# A nanobody interface on Succinimonas thioredoxin

The target was thioredoxin from Succinimonas, a member of a family of small proteins that exchange disulfides through a pair of cysteines. The site comprised this active-site motif and the loops beside it. All structures and outcomes described here were computed, and none was measured.

Target sequence: MSEVIEIDDSVFDEKVFQNKKPVLVDFYAKWCGPCRMLAPVIAEVAGETQDMDFCSVDIEKAPALAAKFGIRNIPTLLLFNGNDLVARQTGALAKPQLKEFINQAL

Starting nanobody: QVQLVESGGGLVQAGGSLRLSCAASGFTFGILLMRWYRQAPGKEREWVAAIRVSDDSTYYADSVKGRFTISRDNAKNTVYLQMNSLKPEDTAVYYCNVVRLESPVMFTLYWGQGTQVTVSA

Structure prediction before any mutation:
Amino acid sequence: MSEVIEIDDSVFDEKVFQNKKPVLVDFYAKWCGPCRMLAPVIAEVAGETQDMDFCSVDIEKAPALAAKFGIRNIPTLLLFNGNDLVARQTGALAKPQLKEFINQAL
Amino acid sequence: QVQLVESGGGLVQAGGSLRLSCAASGFTFGILLMRWYRQAPGKEREWVAAIRVSDDSTYYADSVKGRFTISRDNAKNTVYLQMNSLKPEDTAVYYCNVVRLESPVMFTLYWGQGTQVTVSA
Repeated sequence: MSEVIEIDDSVFDEKVFQNKKPVLVDFYAKWCGPCRMLAPVIAEVAGETQDMDFCSVDIEKAPALAAKFGIRNIPTLLLFNGNDLVARQTGALAKPQLKEFINQAL
Repeated sequence: QVQLVESGGGLVQAGGSLRLSCAASGFTFGILLMRWYRQAPGKEREWVAAIRVSDDSTYYADSVKGRFTISRDNAKNTVYLQMNSLKPEDTAVYYCNVVRLESPVMFTLYWGQGTQVTVSA
């Protein structure tokens, strides 16, 4: 609940599609400076948000997953409610914008 | 407006050589990396080689080291993959990839349509 969980193809169904809570998924790469700026903001929001789960995906380790969702930009945030992709946002965000984004699933 | 076009693929005998080209257009600034990937039938797309635009440093997957050479022509905005000593396991669609800092908050990955390389025994 208070941590962002790194996932890949092998657990995506379980952690995201089968989750009873909405899930935010952060697609990133280690070479991506903006991704590193966004990560602590997501961690902070995750620590204060009990009604959803937070995951991250390294697009270099899970290229098929990135391709499946058409990830052309990083960071990219996807917001899921079960199998439904509720919203998509690209680029690093400040905390108020991130909170506004996740509200779309709450 | 941004476009990547691969060429130079074809059918070649094992032990032979091919040179792939990727013409990049519509890029004015911000390119970090130009890369080659490949995807064999039924396999995941895999990284092959990369060149960093700022200093022309080159990087290779272990499976192609010593056989493949990535290079670029800055004047033509083109990246090349010279493939020597080709093996049947090099058979794949080869994709050009560009990693670009699109804004202060975002990178974008651009992909070409691919060019087929077939290496017969």

Residues are numbered sequentially along each chain, without an antibody numbering scheme. In the starting model, CDR3 lay along the target as an extended strand, with backbone hydrogen bonds from binder V105, F107 and L109 to target A92, I74 and R72, respectively. In CDR1, L32 packed against target W31, and R35 formed a salt bridge with target E60.

Each candidate was made from and compared with the reference, the best design up to that point. All changes were in the binder.

## CDR1 and the CDR3 strand

The first candidate combined L32→F with V105→K and was predicted to strengthen binding. F32 packed on target W31 as leucine had, perhaps with a broader face against the indole ring. K105 kept the backbone bond to target A92 but lost valine's packing there. Neither change was tested alone, and both were carried into the new reference.

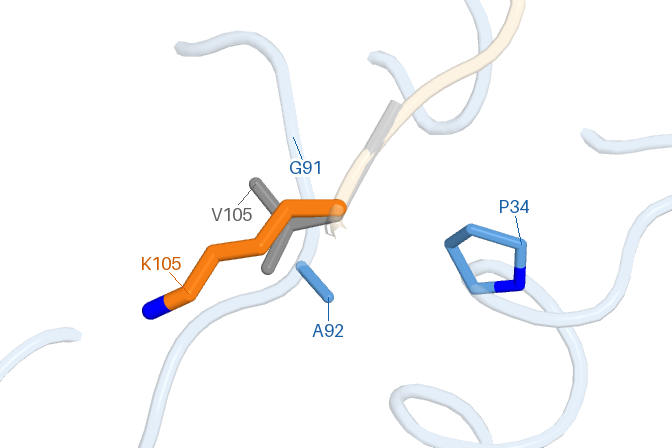
V105→K near target P34, G91 and A92, with the old side chain gray, the new one orange and target residues blue. Only one of the repeated predictions is pictured each time, with dashes for its possible hydrogen bonds; the description keeps to bonds found in a majority of the models.

With F32→K and L109→F, computed binding went down sharply. K32 made no lasting contact, leaving target W31 without its CDR1 partner. F109 kept leucine's contact with target I59 and also packed on W31, R72 and I74. The loss at position 32 was the likelier cause, although this pair alone could not establish that.

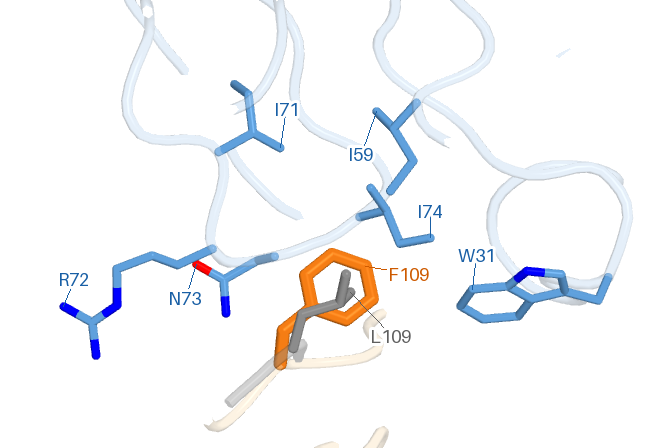
L109→F among target W31, I59, R72 and I74.

Y110→R, just past the CDR3 strand, was expected to reduce affinity. Tyrosine had made no steady contact, and arginine only grazed target R72. Bringing two positive charges together may have been unfavorable, or tyrosine may have supported the loop itself.

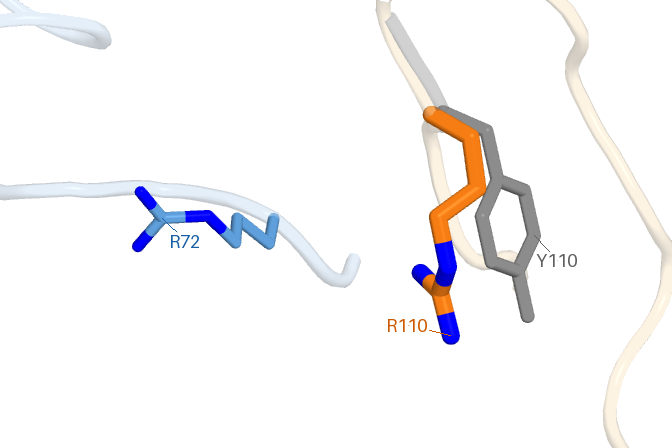
Y110→R beside target R72.

The candidate carrying F32→Y and F107→Y was expected to be a weaker binder. Y32 still met target W31, while Y107 retained its packing on target W31, C32 and P34 and its backbone bond to I74. The contacts did not explain the decline, though an added hydroxyl can be costly against a nonpolar surface.

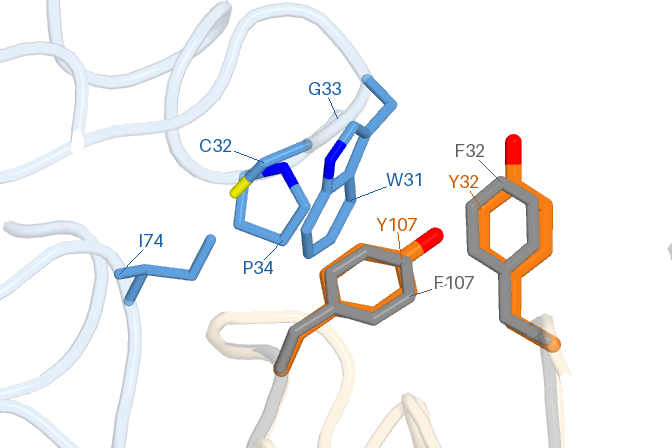
F107→Y and F32→Y around target W31, C32, P34 and I74.

Y110→P was predicted to weaken binding greatly, and the complex could not be modelled with confidence. Since tyrosine had no steady target contact to lose, the effect was probably indirect. Proline restricts the backbone and lacks an amide hydrogen, which may have distorted the adjoining strand.

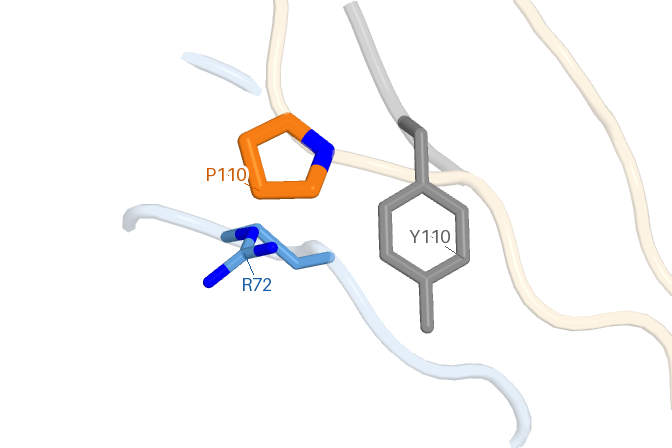
Y110→P near target R72, laid onto the reference pose.

## The CDR3 tip and the I59 patch

Computed binding went up with L33→E and K105→I. Position 33, in CDR1, had no steady target contact before or after. I105 kept the backbone bond to target A92 and added packing on G91 and A92, while binder F107 gained packing on target I74. A branched hydrophobic side chain plausibly suited these small residues, but the contribution of E33 was not separated. This candidate became the reference.

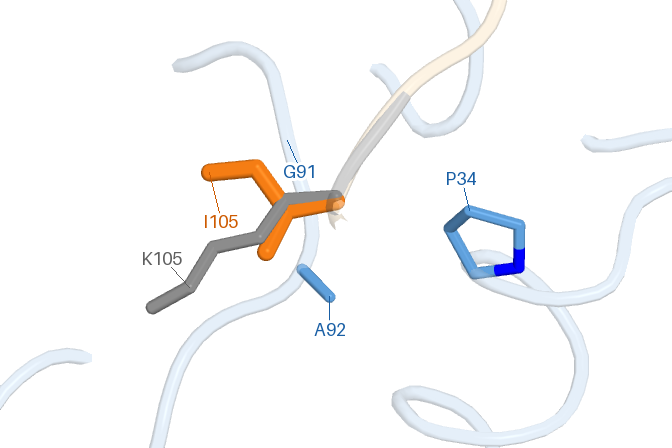
K105→I near target P34, G91 and A92.

L109→W was expected to reduce affinity substantially. Tryptophan retained the contact with target I59 and the backbone bond to R72, and added packing on R72, N73 and I74. Binder F107, however, lost its packing on I74. The bulky indole may have fitted poorly despite touching more of the target.

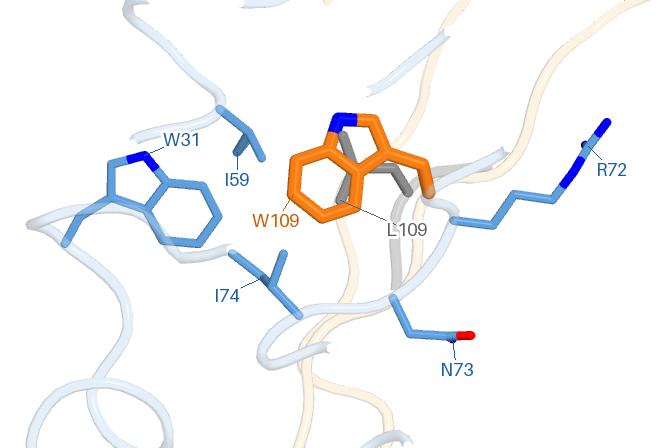
L109→W among target W31, I59, R72, N73 and I74.

Pairing M106→N with F107→Y gave a far weaker predicted binder, with no reliable pose. In the reference, M106 had rested on target N73, and F107 on W31, C32, P34 and I74. Both changes added polarity to the middle of the strand, and F107→Y had now appeared in two unfavorable pairs, though never alone.

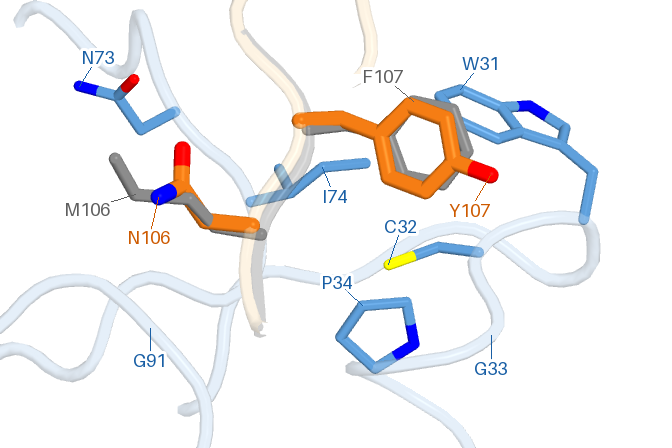
F107→Y and M106→N near target W31, C32, P34, N73 and I74.

For P104→K with L109→S, computed binding fell steeply. Proline had brushed target P34 and M37, whereas lysine brushed only P34. Serine preserved the backbone bond to target R72 but no longer packed on I59. Lost hydrophobic cover and a more flexible CDR3 tip could both have contributed.

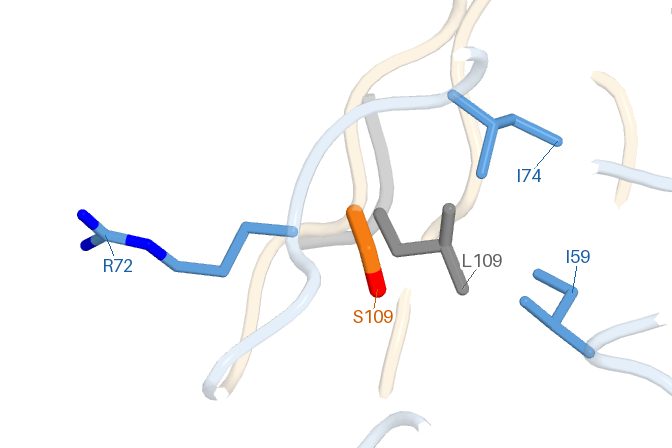
L109→S near target I59, R72 and I74.

F32→P together with L109→I was predicted to weaken binding severely, and no pose was dependable. Proline removed the ring that had met target W31 and may have bent CDR1. Isoleucine branches closer to the backbone than leucine and may have reached target I59 less well.

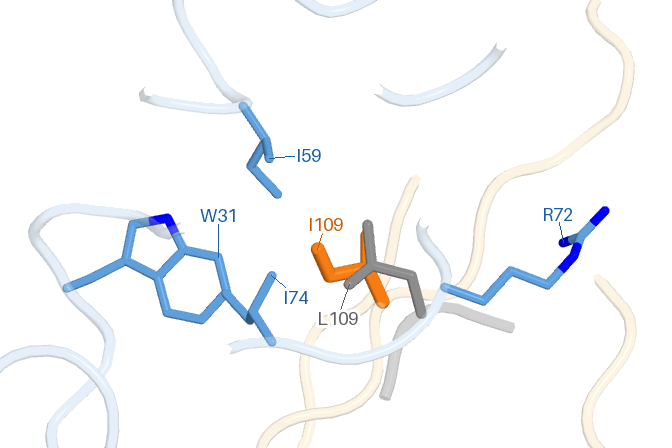
L109→I near target W31, I59, R72 and I74.

## Around target W31, E60 and N73

A large drop in affinity was expected for F32→L with R35→Y, which left the binder's placement uncertain. Leucine at position 32 had been compatible with the starting pose, so suspicion fell mainly on position 35. Uncharged tyrosine could not reproduce arginine's salt bridge with target E60.

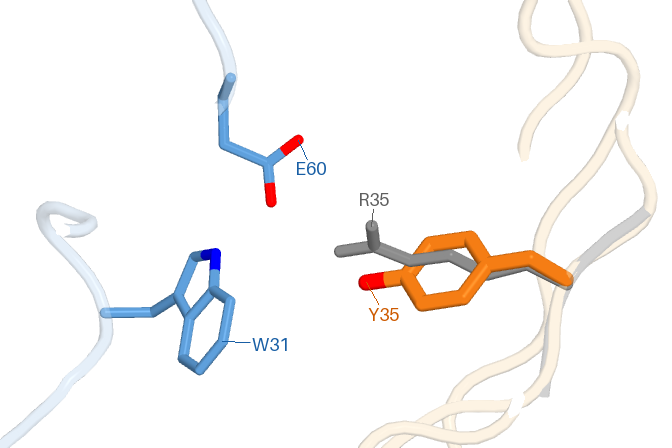
R35→Y near target W31 and E60, laid onto the reference pose.

The candidate with V99→F and F107→L was expected to be a much weaker binder. In CDR3, F99 packed on target W31 as valine had. L107 retained target W31, C32 and I74 but lost P34. The missing ring against that proline, crowding at position 99, or both could have been responsible.

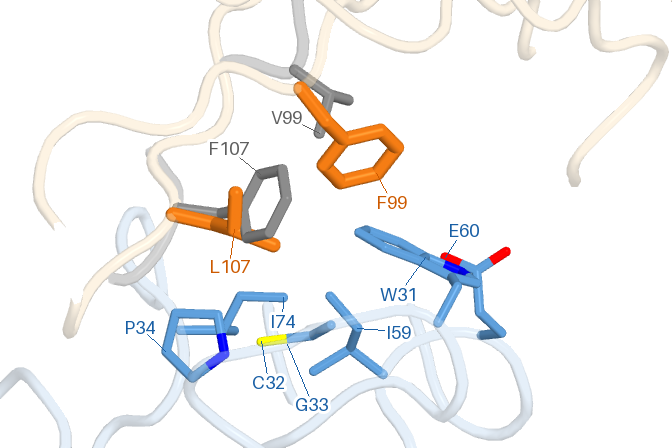
F107→L and V99→F around target W31, C32, P34 and I74.

T108→V alone sent computed binding down sharply. Threonine had hydrogen-bonded to target N73, whereas valine only skimmed R72 and N73. New packing between binder M106 and target G91 did not compensate. Because valine is nearly threonine's shape, with a methyl replacing the hydroxyl, the result pointed to the value of that hydrogen bond.

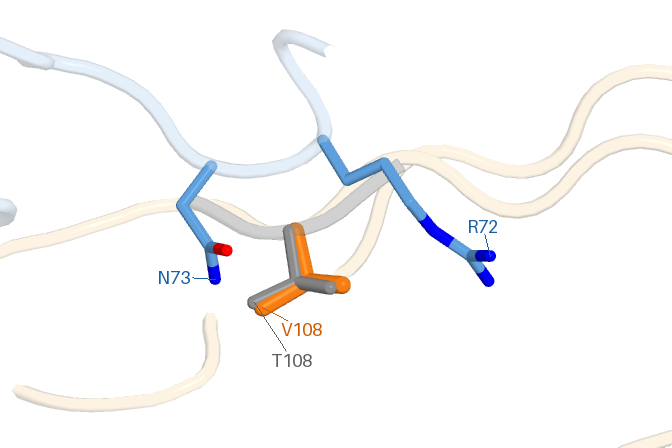
T108→V beside target R72 and N73.

L109→F, this time by itself, was predicted to enhance affinity. Phenylalanine kept the contact with target I59 and the backbone bond to R72, and added packing on W31, R72 and I74. Binder F107 lost its packing on I74, as it had with tryptophan, so that loss alone was unlikely to explain tryptophan's result. The smaller ring apparently fitted better and also reached W31. The change was kept in the reference, and it strengthened the case against K32 in the earlier pair.

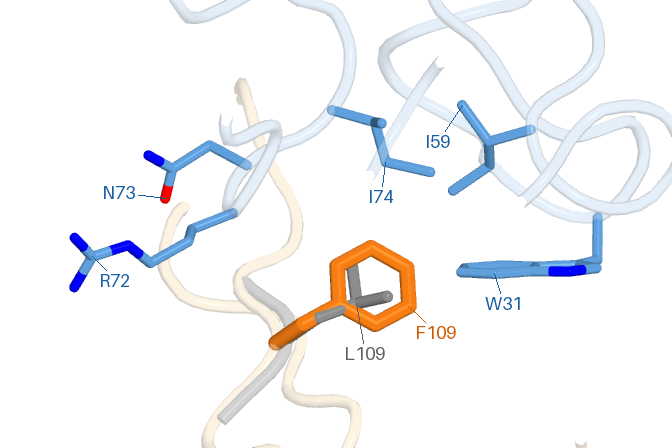
L109→F among target W31, I59, R72, N73 and I74.

R35→H combined with M106→H was predicted to weaken binding greatly, and the model gave no trustworthy arrangement. Histidine is shorter than arginine and mostly neutral, making it a poor salt-bridge partner for target E60. At position 106, it replaced the flexible chain lying on target N73 with a rigid, polar ring. The two effects could not be separated.

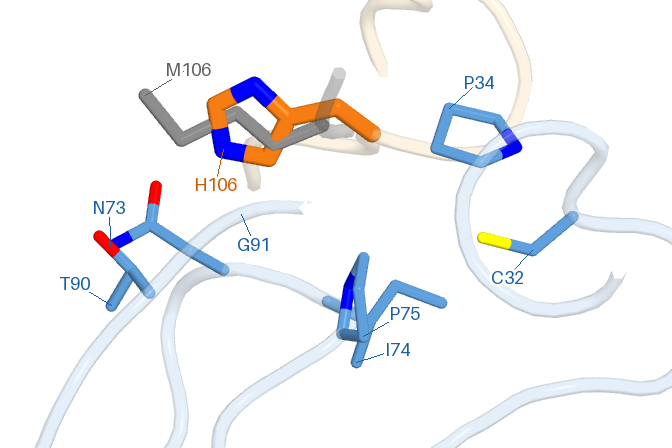
M106→H near target N73, I74, P75 and G91, laid onto the reference pose.

## The ends of the CDR3 strand

Computed binding went down with F32→L and I105→V, both returns to starting residues. L32 still touched target W31, and V105 retained the packing on target G91 and A92 and the backbone bond to A92. The partners were unchanged, so the smaller side chains may simply have buried less surface.

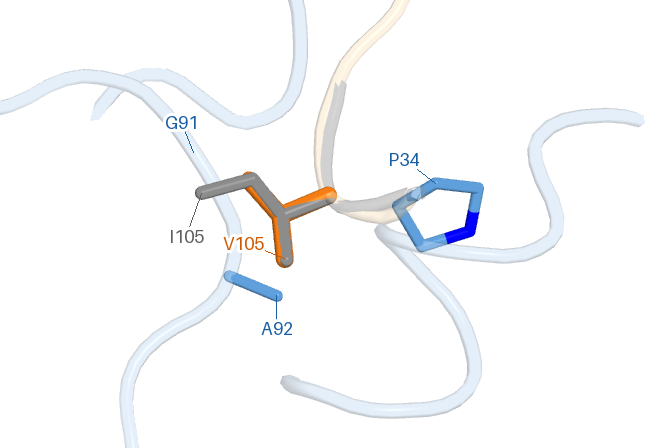
I105→V near target P34, G91 and A92.

I105→P with F109→I was expected to reduce affinity drastically, and no convincing pose emerged. Proline cannot donate a backbone hydrogen bond and may have disrupted pairing with target A92. At the other end of the strand, isoleucine removed the ring that had spanned target W31, I59, R72 and I74.

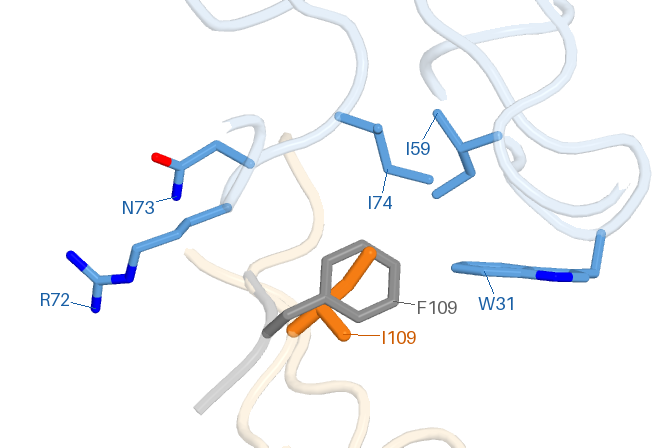
F109→I near target W31, I59, R72 and I74.

L101→T and I105→T together made a much weaker predicted binder. Leucine at position 101, in CDR3, had packed on target P34, but threonine made no steady contact. T105 kept its bond and packing with target A92 while losing G91. Both changes placed a smaller, more polar side chain at a nonpolar contact.

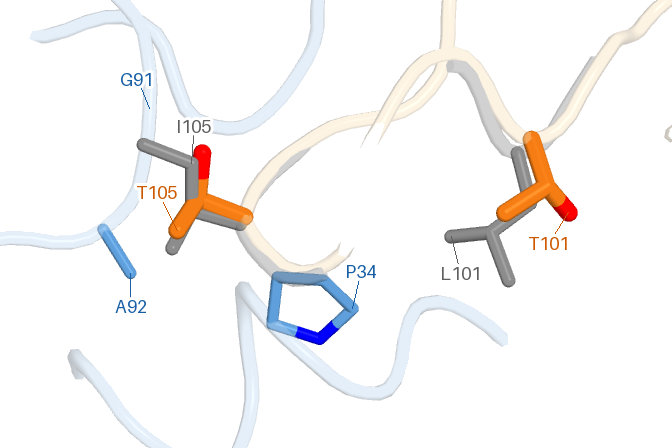
I105→T and L101→T near target P34, G91 and A92.

With F32→L and F109→W, computed binding dropped steeply and the pose became uncertain. Leucine offered target W31 a smaller face, while tryptophan enlarged the ring beside target I59 and I74. The result agreed with the earlier single change to W109, suggesting that this space had a size limit.

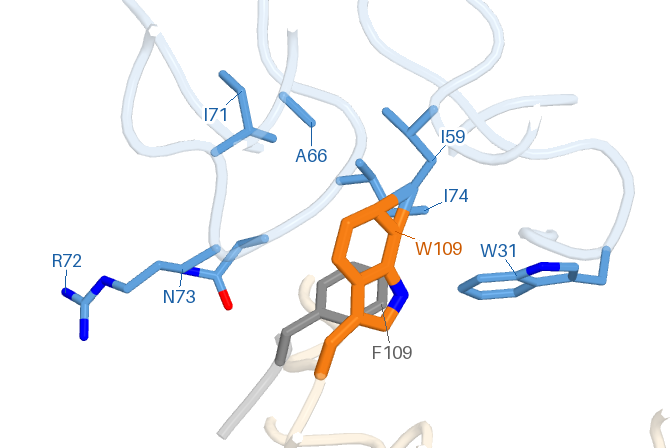
F109→W near target W31, I59, R72 and I74.

## The complete interface

The best design was the candidate made by L109→F alone. Relative to the start, it carried L32→F, L33→E, V105→I and L109→F. It was predicted to bind far more strongly, and its interface was modelled with confidence.

Final nanobody: QVQLVESGGGLVQAGGSLRLSCAASGFTFGIFEMRWYRQAPGKEREWVAAIRVSDDSTYYADSVKGRFTISRDNAKNTVYLQMNSLKPEDTAVYYCNVVRLESPIMFTFYWGQGTQVTVSA

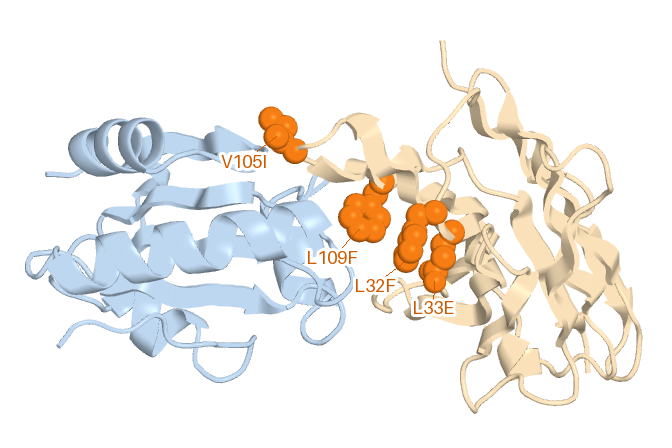
The final complex, with the target pale blue, the binder pale orange and side chains that differ from the start as orange spheres.

The predictions favored a CDR3 strand hydrogen-bonded through its backbone to target R72, I74 and A92, with closely fitted hydrophobic side chains. Binder F109 filled the space among target W31, I59, R72 and I74, while F107 covered W31, C32 and P34. Binder F32 and V99 also packed on target W31, L101 on P34, I105 on G91 and A92, and M106 on N73. The favored polar contacts were the hydroxyl of binder T108 with target N73 and the positive charge of binder R35 with target E60.

Single changes gave the firmest guidance: phenylalanine over leucine or tryptophan at 109, threonine over valine at 108, and tyrosine over arginine or proline at 110. The other preferences rested on paired changes, and E33 had no evident interface role. Overall, the predictions favored keeping the salt bridge and avoiding proline at positions 32, 105 and 110, polar replacements at the hydrophobic contacts, and rings larger than the available space.